# Swapping side chains in a nanobody against a cupin protein

The target was a bacterial cupin domain-containing protein.

Target sequence: MVVEFRFAEKGAEGKLHHHPHIQSTYVKSGRFEFSVDGEKTIVKAGDSFVIPSNVVHGCVCLEPGELIDSFTPRRDDFLV

Starting nanobody, numbered sequentially along the chain: QVQLQESGGGLVQAGGSLRLSCAVSGSDGSIAELDWYRQAPGKQRELVASLYGDGSTDYADSVKGRFTITRDNAKNTVYLQMNSLKPEDTAVYYCHALLKTLGARLIMEYYWGQGTQVTVSS

Modelled complex:
Amino acid sequence: MVVEFRFAEKGAEGKLHHHPHIQSTYVKSGRFEFSVDGEKTIVKAGDSFVIPSNVVHGCVCLEPGELIDSFTPRRDDFLV
Amino acid sequence: QVQLQESGGGLVQAGGSLRLSCAVSGSDGSIAELDWYRQAPGKQRELVASLYGDGSTDYADSVKGRFTITRDNAKNTVYLQMNSLKPEDTAVYYCHALLKTLGARLIMEYYWGQGTQVTVSS
């Protein structure tokens, strides 16, 4: 399942959370500070990474942009 | 265009109550998540309460038992009921929402409100 996450302004947050789904994230545009398992990294357009099952993660938008997230298995909670 | 509009802030004596509202307009999307943050002068913004699309909630330890987050789907509005207010609760309160649009593409979009001042006097 692919989901587009849009961050219209600096300071918008993907709050820290976890889920059983494995997440692959591609930075389509913008800049973000990601926290993955307590480790912070700044990512920008063209970067990609994988978040393993149930690993705590979140981000803060540093420059407006979009993330493209792929989830395996499908995020059925997004479909209702 | 999407707008988040907070209301219900103001001046209240310690021990009093306020109810904040966050009204979502300008979107056909549904609320996948709505969070209340607060920021006191000279401090970092902190998460206060969250409401998720499945109806579950979460609270910061500092407000548990005093604050309650609820929603009115008919008005597309989320509330923060704040009871037993303390001077330490004085801050600008912001709503932050993740809006979900279902279609040929699944789009999740983050928005901030402009904030509402809560001042608790001793």

Every structure described here, and every gain, loss or lack of change in binding, was computed rather than measured.

Trial 1. The swap A32→F enlarged a residue in the nanobody's CDR1 loop that had no lasting contact with the target. Predicted binding was stronger, and this design became the parent, the one on which further swaps were made. The new ring lay against target D77 and F78, in a short helix. That added packing probably outweighed the contacts that binder E33, L47 and Y52 lost with target K15.

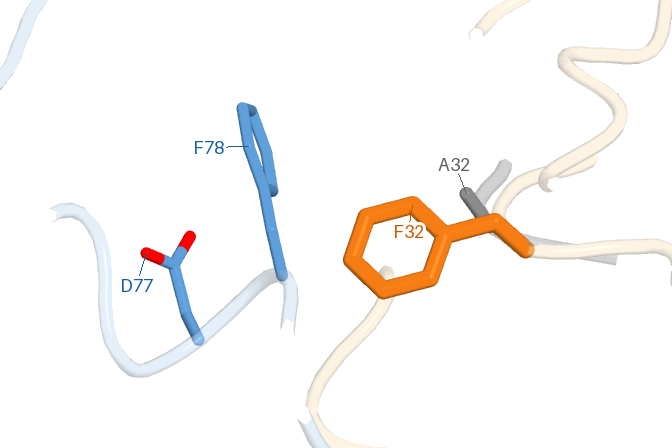
A32→F beside target D77 and F78, with the old side chain in gray, the new one in orange and target residues in blue. Throughout, dashed lines are the polar contacts of just the one model drawn; some don't hold up in repeat predictions, and the text doesn't count them.

Trial 2. In CDR3, I107→S replaced an isoleucine that rested on E4 and R6 of a target strand. Predicted binding became much weaker, and the swap was dropped. Serine formed a hydrogen bond to E4 but packed against neither residue. Even charged side chains have nonpolar stems, and covering these may have been worth more than one polar contact.

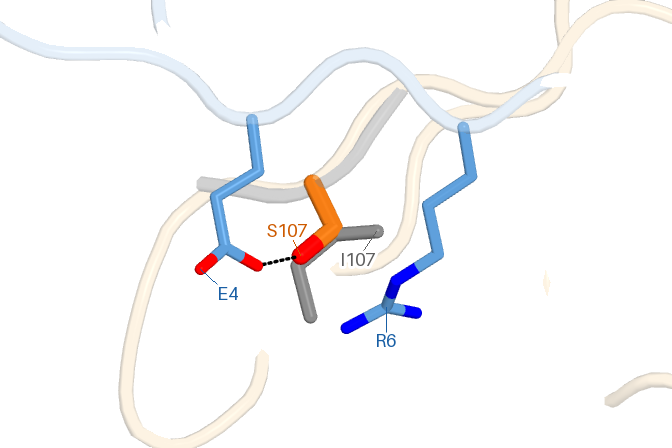
I107→S with target E4 and R6.

Trial 3. L106→F/E109→Q changed two CDR3 residues. The leucine touched target V3 and F78 and shared a backbone hydrogen bond with E4, while the glutamate lay against target R6. The pair gave much weaker predicted binding and was discarded. Both new residues kept those contacts, and phenylalanine also reached target L79, but binder H96, Y110 and Y111 lost interactions. The larger ring may have displaced the loop, though the removed charge could also have mattered.

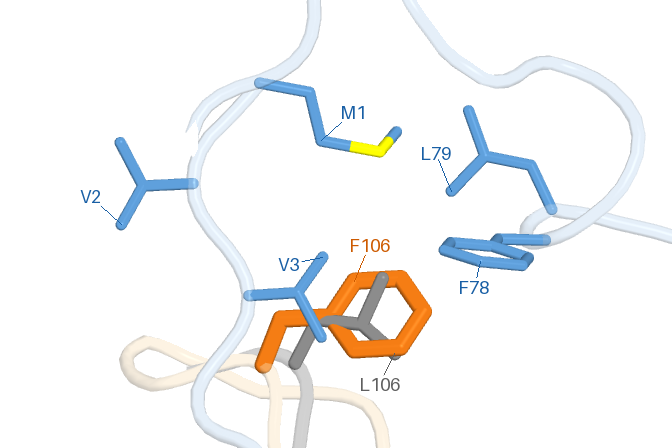
L106→F among target M1, V2, V3, F78 and L79.

Trial 4. E109→G removed the binder side chain that leaned on target R6. Predicted binding was weaker, so the parent stayed. Glycine only grazed R6, and a salt bridge between binder R45 and target E13 disappeared. Lost packing, the missing negative charge near the arginine and a more flexible backbone were all plausible causes.

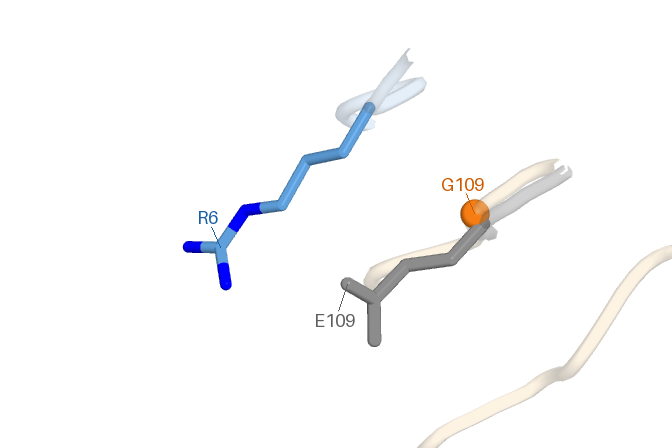
E109→G next to target R6.

Trial 5. L106→I moved the branch point of the side chain that contacted target V3 and F78. Predicted binding was essentially unchanged, and the parent kept its leucine. Isoleucine held on to target V3 and the backbone bond with E4, and traded F78 for M1. Binder L102 and W112 also picked up contacts. Apparently this nonpolar patch could accept either isomer.

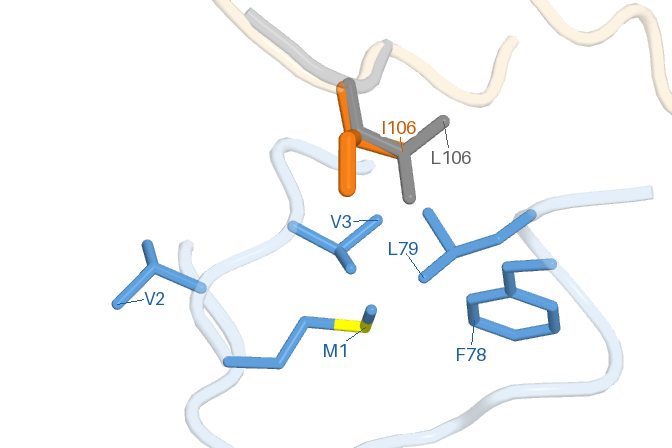
L106→I with target M1, V2, V3, F78 and L79.

Trial 6. L98→F/I107→L altered a CDR3 leucine that sat on target F5 and the isoleucine spanning target E4 and R6. The result was much weaker predicted binding, and neither swap was kept. Both new residues had the same partners as before, and binder E109 even gained a salt bridge to R6, so the contacts did not explain the drop. Crowding at position 98 or leucine's lower preference for strands at 107 might have contributed.

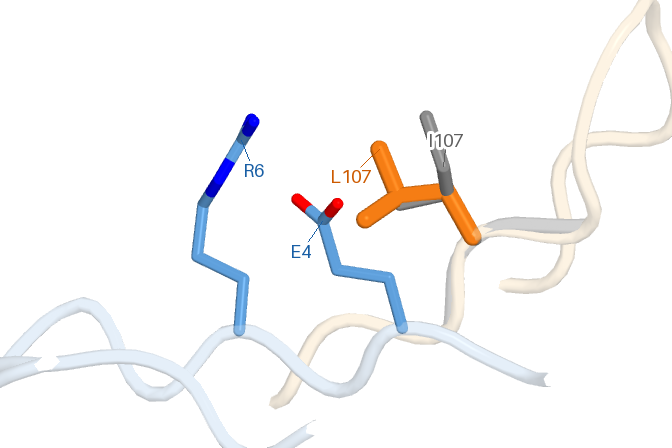
I107→L beside target E4 and R6.

Trial 7. I107→A/Y111→R shortened the side chain over target E4 and R6 and replaced a CDR3 tyrosine that touched target A8. Predicted binding was far weaker than for the parent, which was retained. Alanine hardly reached E4, the new arginine placed its positive charge near that of R6, and binder L106 lost its backbone bond to E4. Poorer packing and charge repulsion could both have hurt.

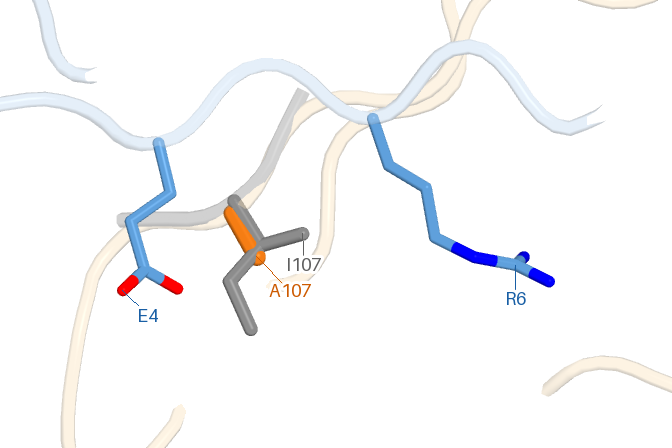
I107→A with target E4 and R6.

Trial 8. L102→D/Y111→I changed a CDR3 leucine that only brushed target L79, together with the tyrosine on target A8. This weakened predicted binding, and the pair was set aside. Neither new residue held a steady contact with the target. Losing the packing on A8 was a possible cause, but its effect could not be separated from that of the added aspartate.

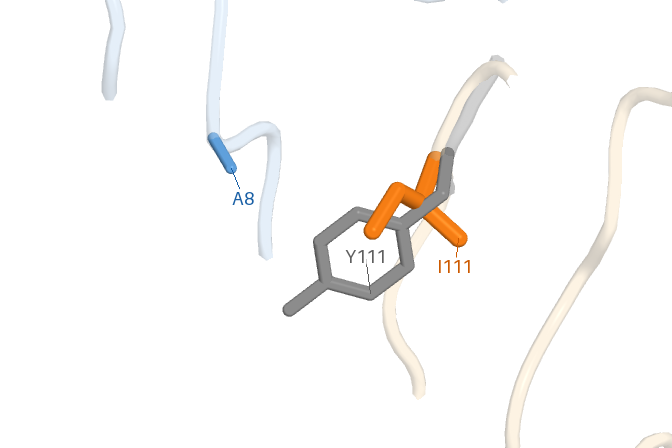
Y111→I near target A8.

Trial 9. K100→Y replaced a CDR3 lysine that hydrogen-bonded to the backbone of target F78 and V80. With tyrosine, predicted binding was much weaker, so lysine remained. Only the bond to V80 survived, and binder F32 and R45 lost their respective contacts with target D77 and E13. The end of a helix exposes carbonyl oxygens, which probably suited a flexible, positive donor better than a neutral ring.

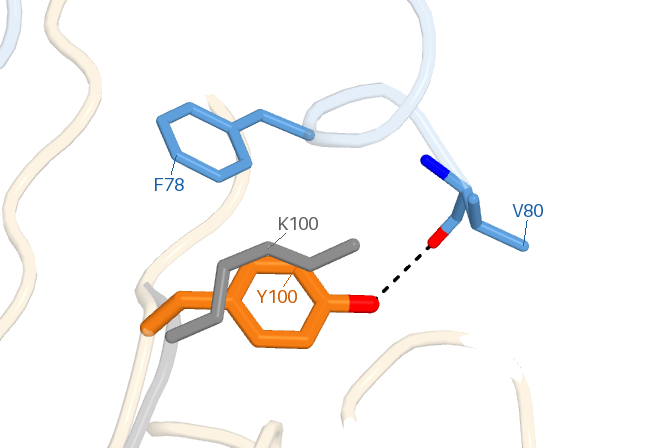
K100→Y with target F78 and V80.

Trial 10. Y110→F took the hydroxyl off a CDR3 residue that nestled against target F5, F7, E13 and G14 and paired its backbone with R6. Predicted binding stayed about the same, and the swap was not adopted. Phenylalanine preserved all of those contacts, suggesting that the ring and backbone did the work and the hydroxyl added little.

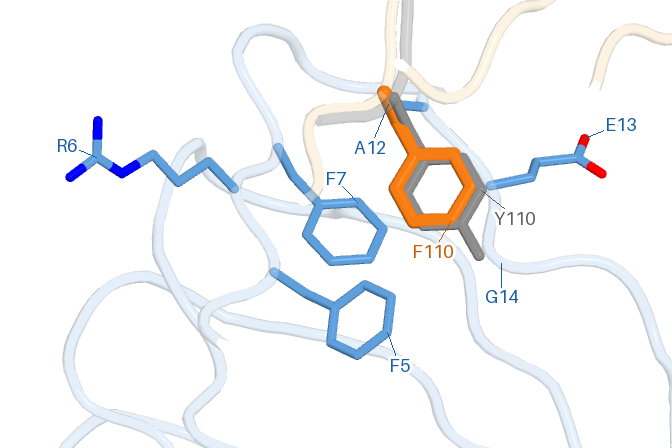
Y110→F among target F5, R6, F7, A12, E13 and G14.

Trial 11. Y52→L/I107→H combined a swap in CDR2, where tyrosine skimmed target K15, with a swap of the isoleucine on target E4 and R6. Much weaker predicted binding followed, and both were dropped. Leucine remained marginal at K15, while histidine exchanged isoleucine's packing for a hydrogen bond to E4. The resemblance to the serine variant pointed toward position 107, although this trial did not isolate it.

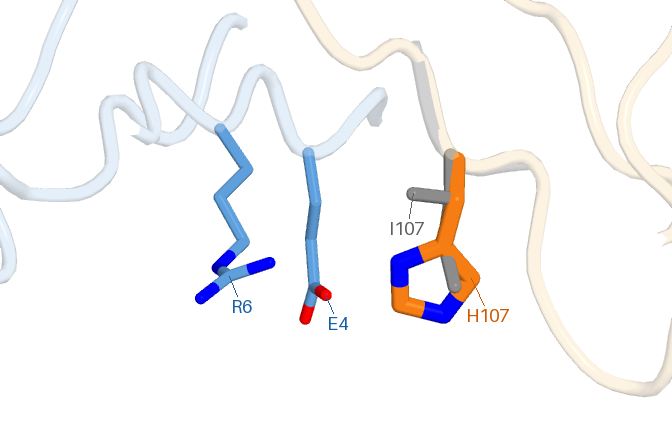
I107→H beside target E4 and R6.

Trial 12. S56→T added a methyl group to a CDR2 residue with no persistent target contact. There was no appreciable change in predicted binding, and the parent stood. Threonine did not engage the target either, so the position probably lay too far from the interface for such a small change to matter.

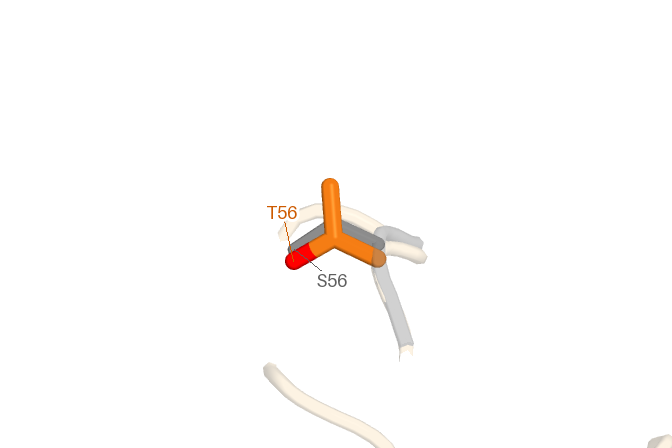
S56→T, with no target residue close enough to be drawn.

Trial 13. I107→T put a smaller, partly polar residue in place of the isoleucine covering target E4 and R6. Predicted binding came out weaker, and isoleucine was kept. Threonine still packed against R6 but no longer against E4. The penalty was milder than with serine, perhaps because threonine, like isoleucine, branches at the beta carbon, which favors a strand and offers some nonpolar surface.

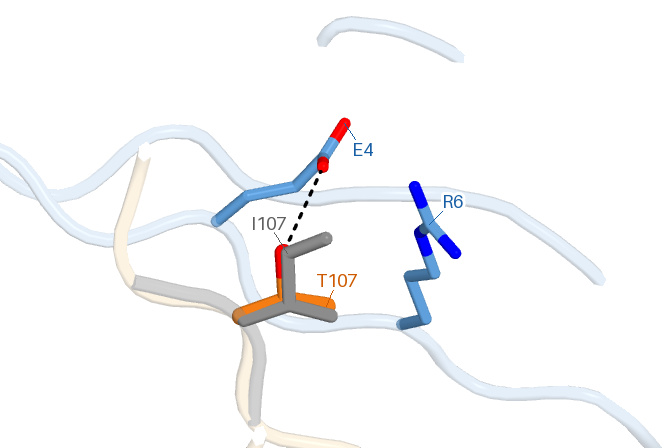
I107→T with target E4 and R6.

Trial 14. L106→R/M108→F changed two CDR3 residues that shared target V3 and F78. The methionine also touched target F5 and made backbone bonds with E4 and R6. Together the swaps made predicted binding weaker and were not carried forward. Phenylalanine kept methionine's partners, but arginine lost F78, and binder F32 lost target D77. A charge may have been a poor match for this nonpolar patch, though the ring's bulk could not be excluded.

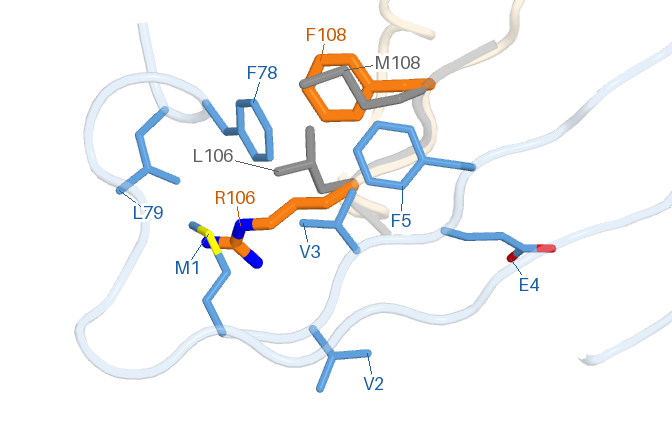
L106→R/M108→F with target M1 through F5, F78 and L79.

Trial 15. H96→L replaced a CDR3 histidine that lay against target E13 and hydrogen-bonded to its backbone. Predicted binding grew stronger, and the swap joined A32→F in a new parent. Leucine settled on target A12, as did binder Y110, while binder Y52 and L102 gained packing on target K15 and L79. Binder R45 and S50 gave up polar contacts, and F32 lost target D77. A closer nonpolar fit seemed to more than repay those losses.

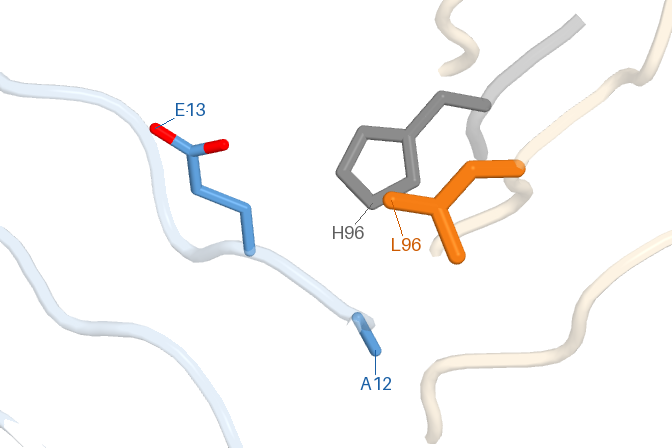
H96→L beside target A12 and E13.

Trial 16. K100→R/E109→D kept both charges while reshaping the lysine bonded to the backbone of target F78 and V80 and the glutamate resting on target R6. Predicted binding was stronger with the pair, and this design became the parent. Arginine maintained both hydrogen bonds, and aspartate added a salt bridge to its packing on R6. Binder R45 also bonded to the backbone of target G11, while L102 lost its packing on target L79. The salt bridge was a plausible source of the gain, but neither swap was tested alone.

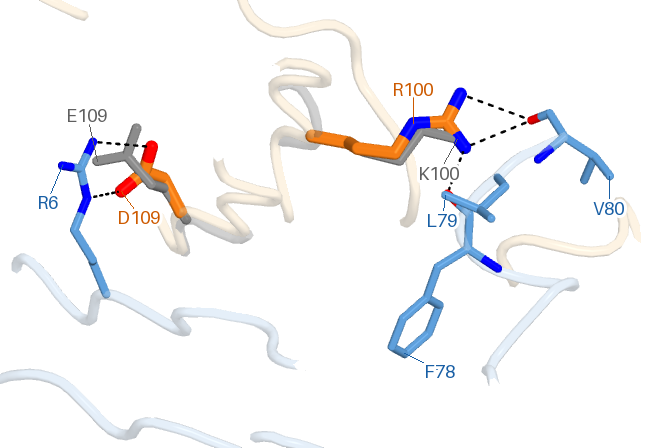
K100→R/E109→D with target R6, F78, L79 and V80.

Trial 17. D35→E/L106→V lengthened a CDR1 aspartate salt-bridged to target K15 and shortened the leucine that now touched target M1, V3 and F78. Predicted binding turned out weaker, leaving the parent in place. Glutamate kept the bridge, valine fell short of F78, and binder W112 lost a hydrogen bond to the backbone of target K10. Since isoleucine had given up F78 without penalty in an earlier parent, valine's smaller size or the longer acid may have mattered more than that contact.

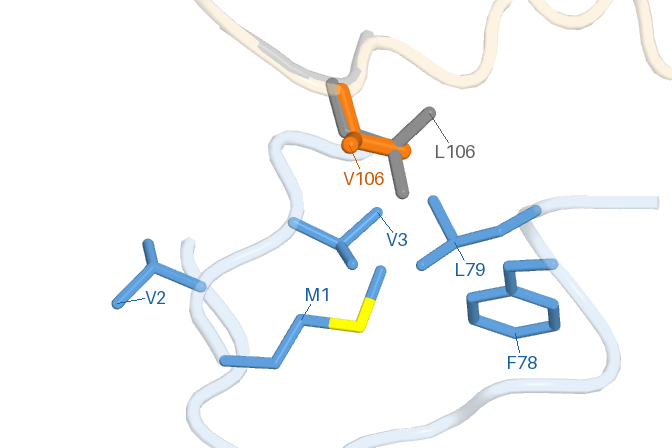
L106→V among target M1, V2, V3, F78 and L79.

Trial 18. M108→V put a short, branched side chain where methionine reached target V3, F5 and F78. Predicted binding was far weaker, and methionine stayed. Valine retained the backbone bonds to target E4 and R6 but lost V3, and binder L98, L106 and Y110 each lost some packing. New polar contacts with target K15 did not compensate. Methionine's length probably helped to fill this patch and seat the neighboring residues.

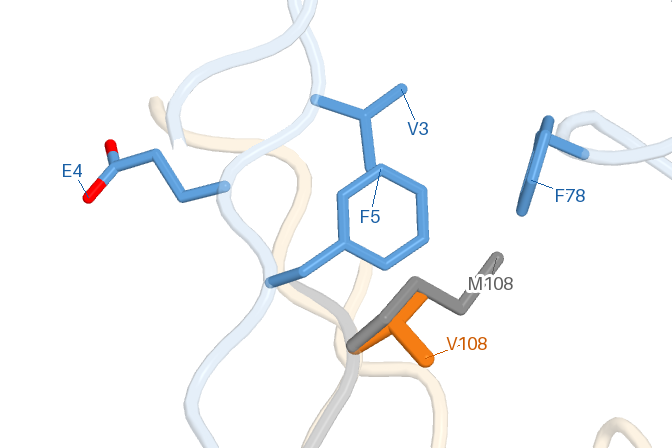
M108→V with target V3, E4, F5 and F78.

The best design overall was the parent from trial 16, carrying A32→F/H96→L/K100→R/E109→D. Its predicted binding was much stronger than that of the starting nanobody, and its interface was modelled with confidence.

Final sequence: QVQLQESGGGLVQAGGSLRLSCAVSGSDGSIFELDWYRQAPGKQRELVASLYGDGSTDYADSVKGRFTITRDNAKNTVYLQMNSLKPEDTAVYYCLALLRTLGARLIMDYYWGQGTQVTVSS

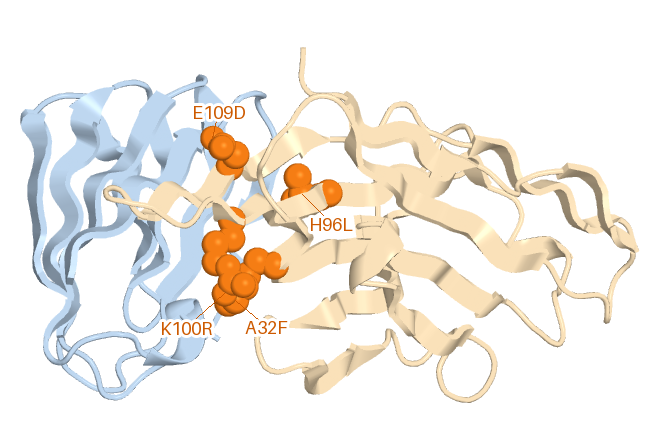
The final complex, with the target in pale blue, the binder in pale orange and the side chains that differ from the start as orange spheres.

The predictions favored a binder whose CDR3 paired with the target strand, using the backbone at positions 106, 108 and 110 to bond to target E4, R6 and A8. Along this stretch they preferred leucine or isoleucine at 106, a long nonpolar methionine at 108 and a nonpolar, beta-branched isoleucine at 107 over target E4 and R6. An acid suited position 109 beside target R6, and either tyrosine or phenylalanine served at 110.

Around that core, the predictions favored an aromatic residue at binder position 32 against target F78, leucine at 96 against target A12, and a positive hydrogen-bond donor at 100 facing the backbone of target F78 and V80. They argued against small or polar residues at 107, valine at 108, glycine at 109 and tyrosine at 100. Less certainly, because the evidence came from paired swaps, they also discouraged a bulky or charged residue at 106 and replacement of the tyrosine at 111.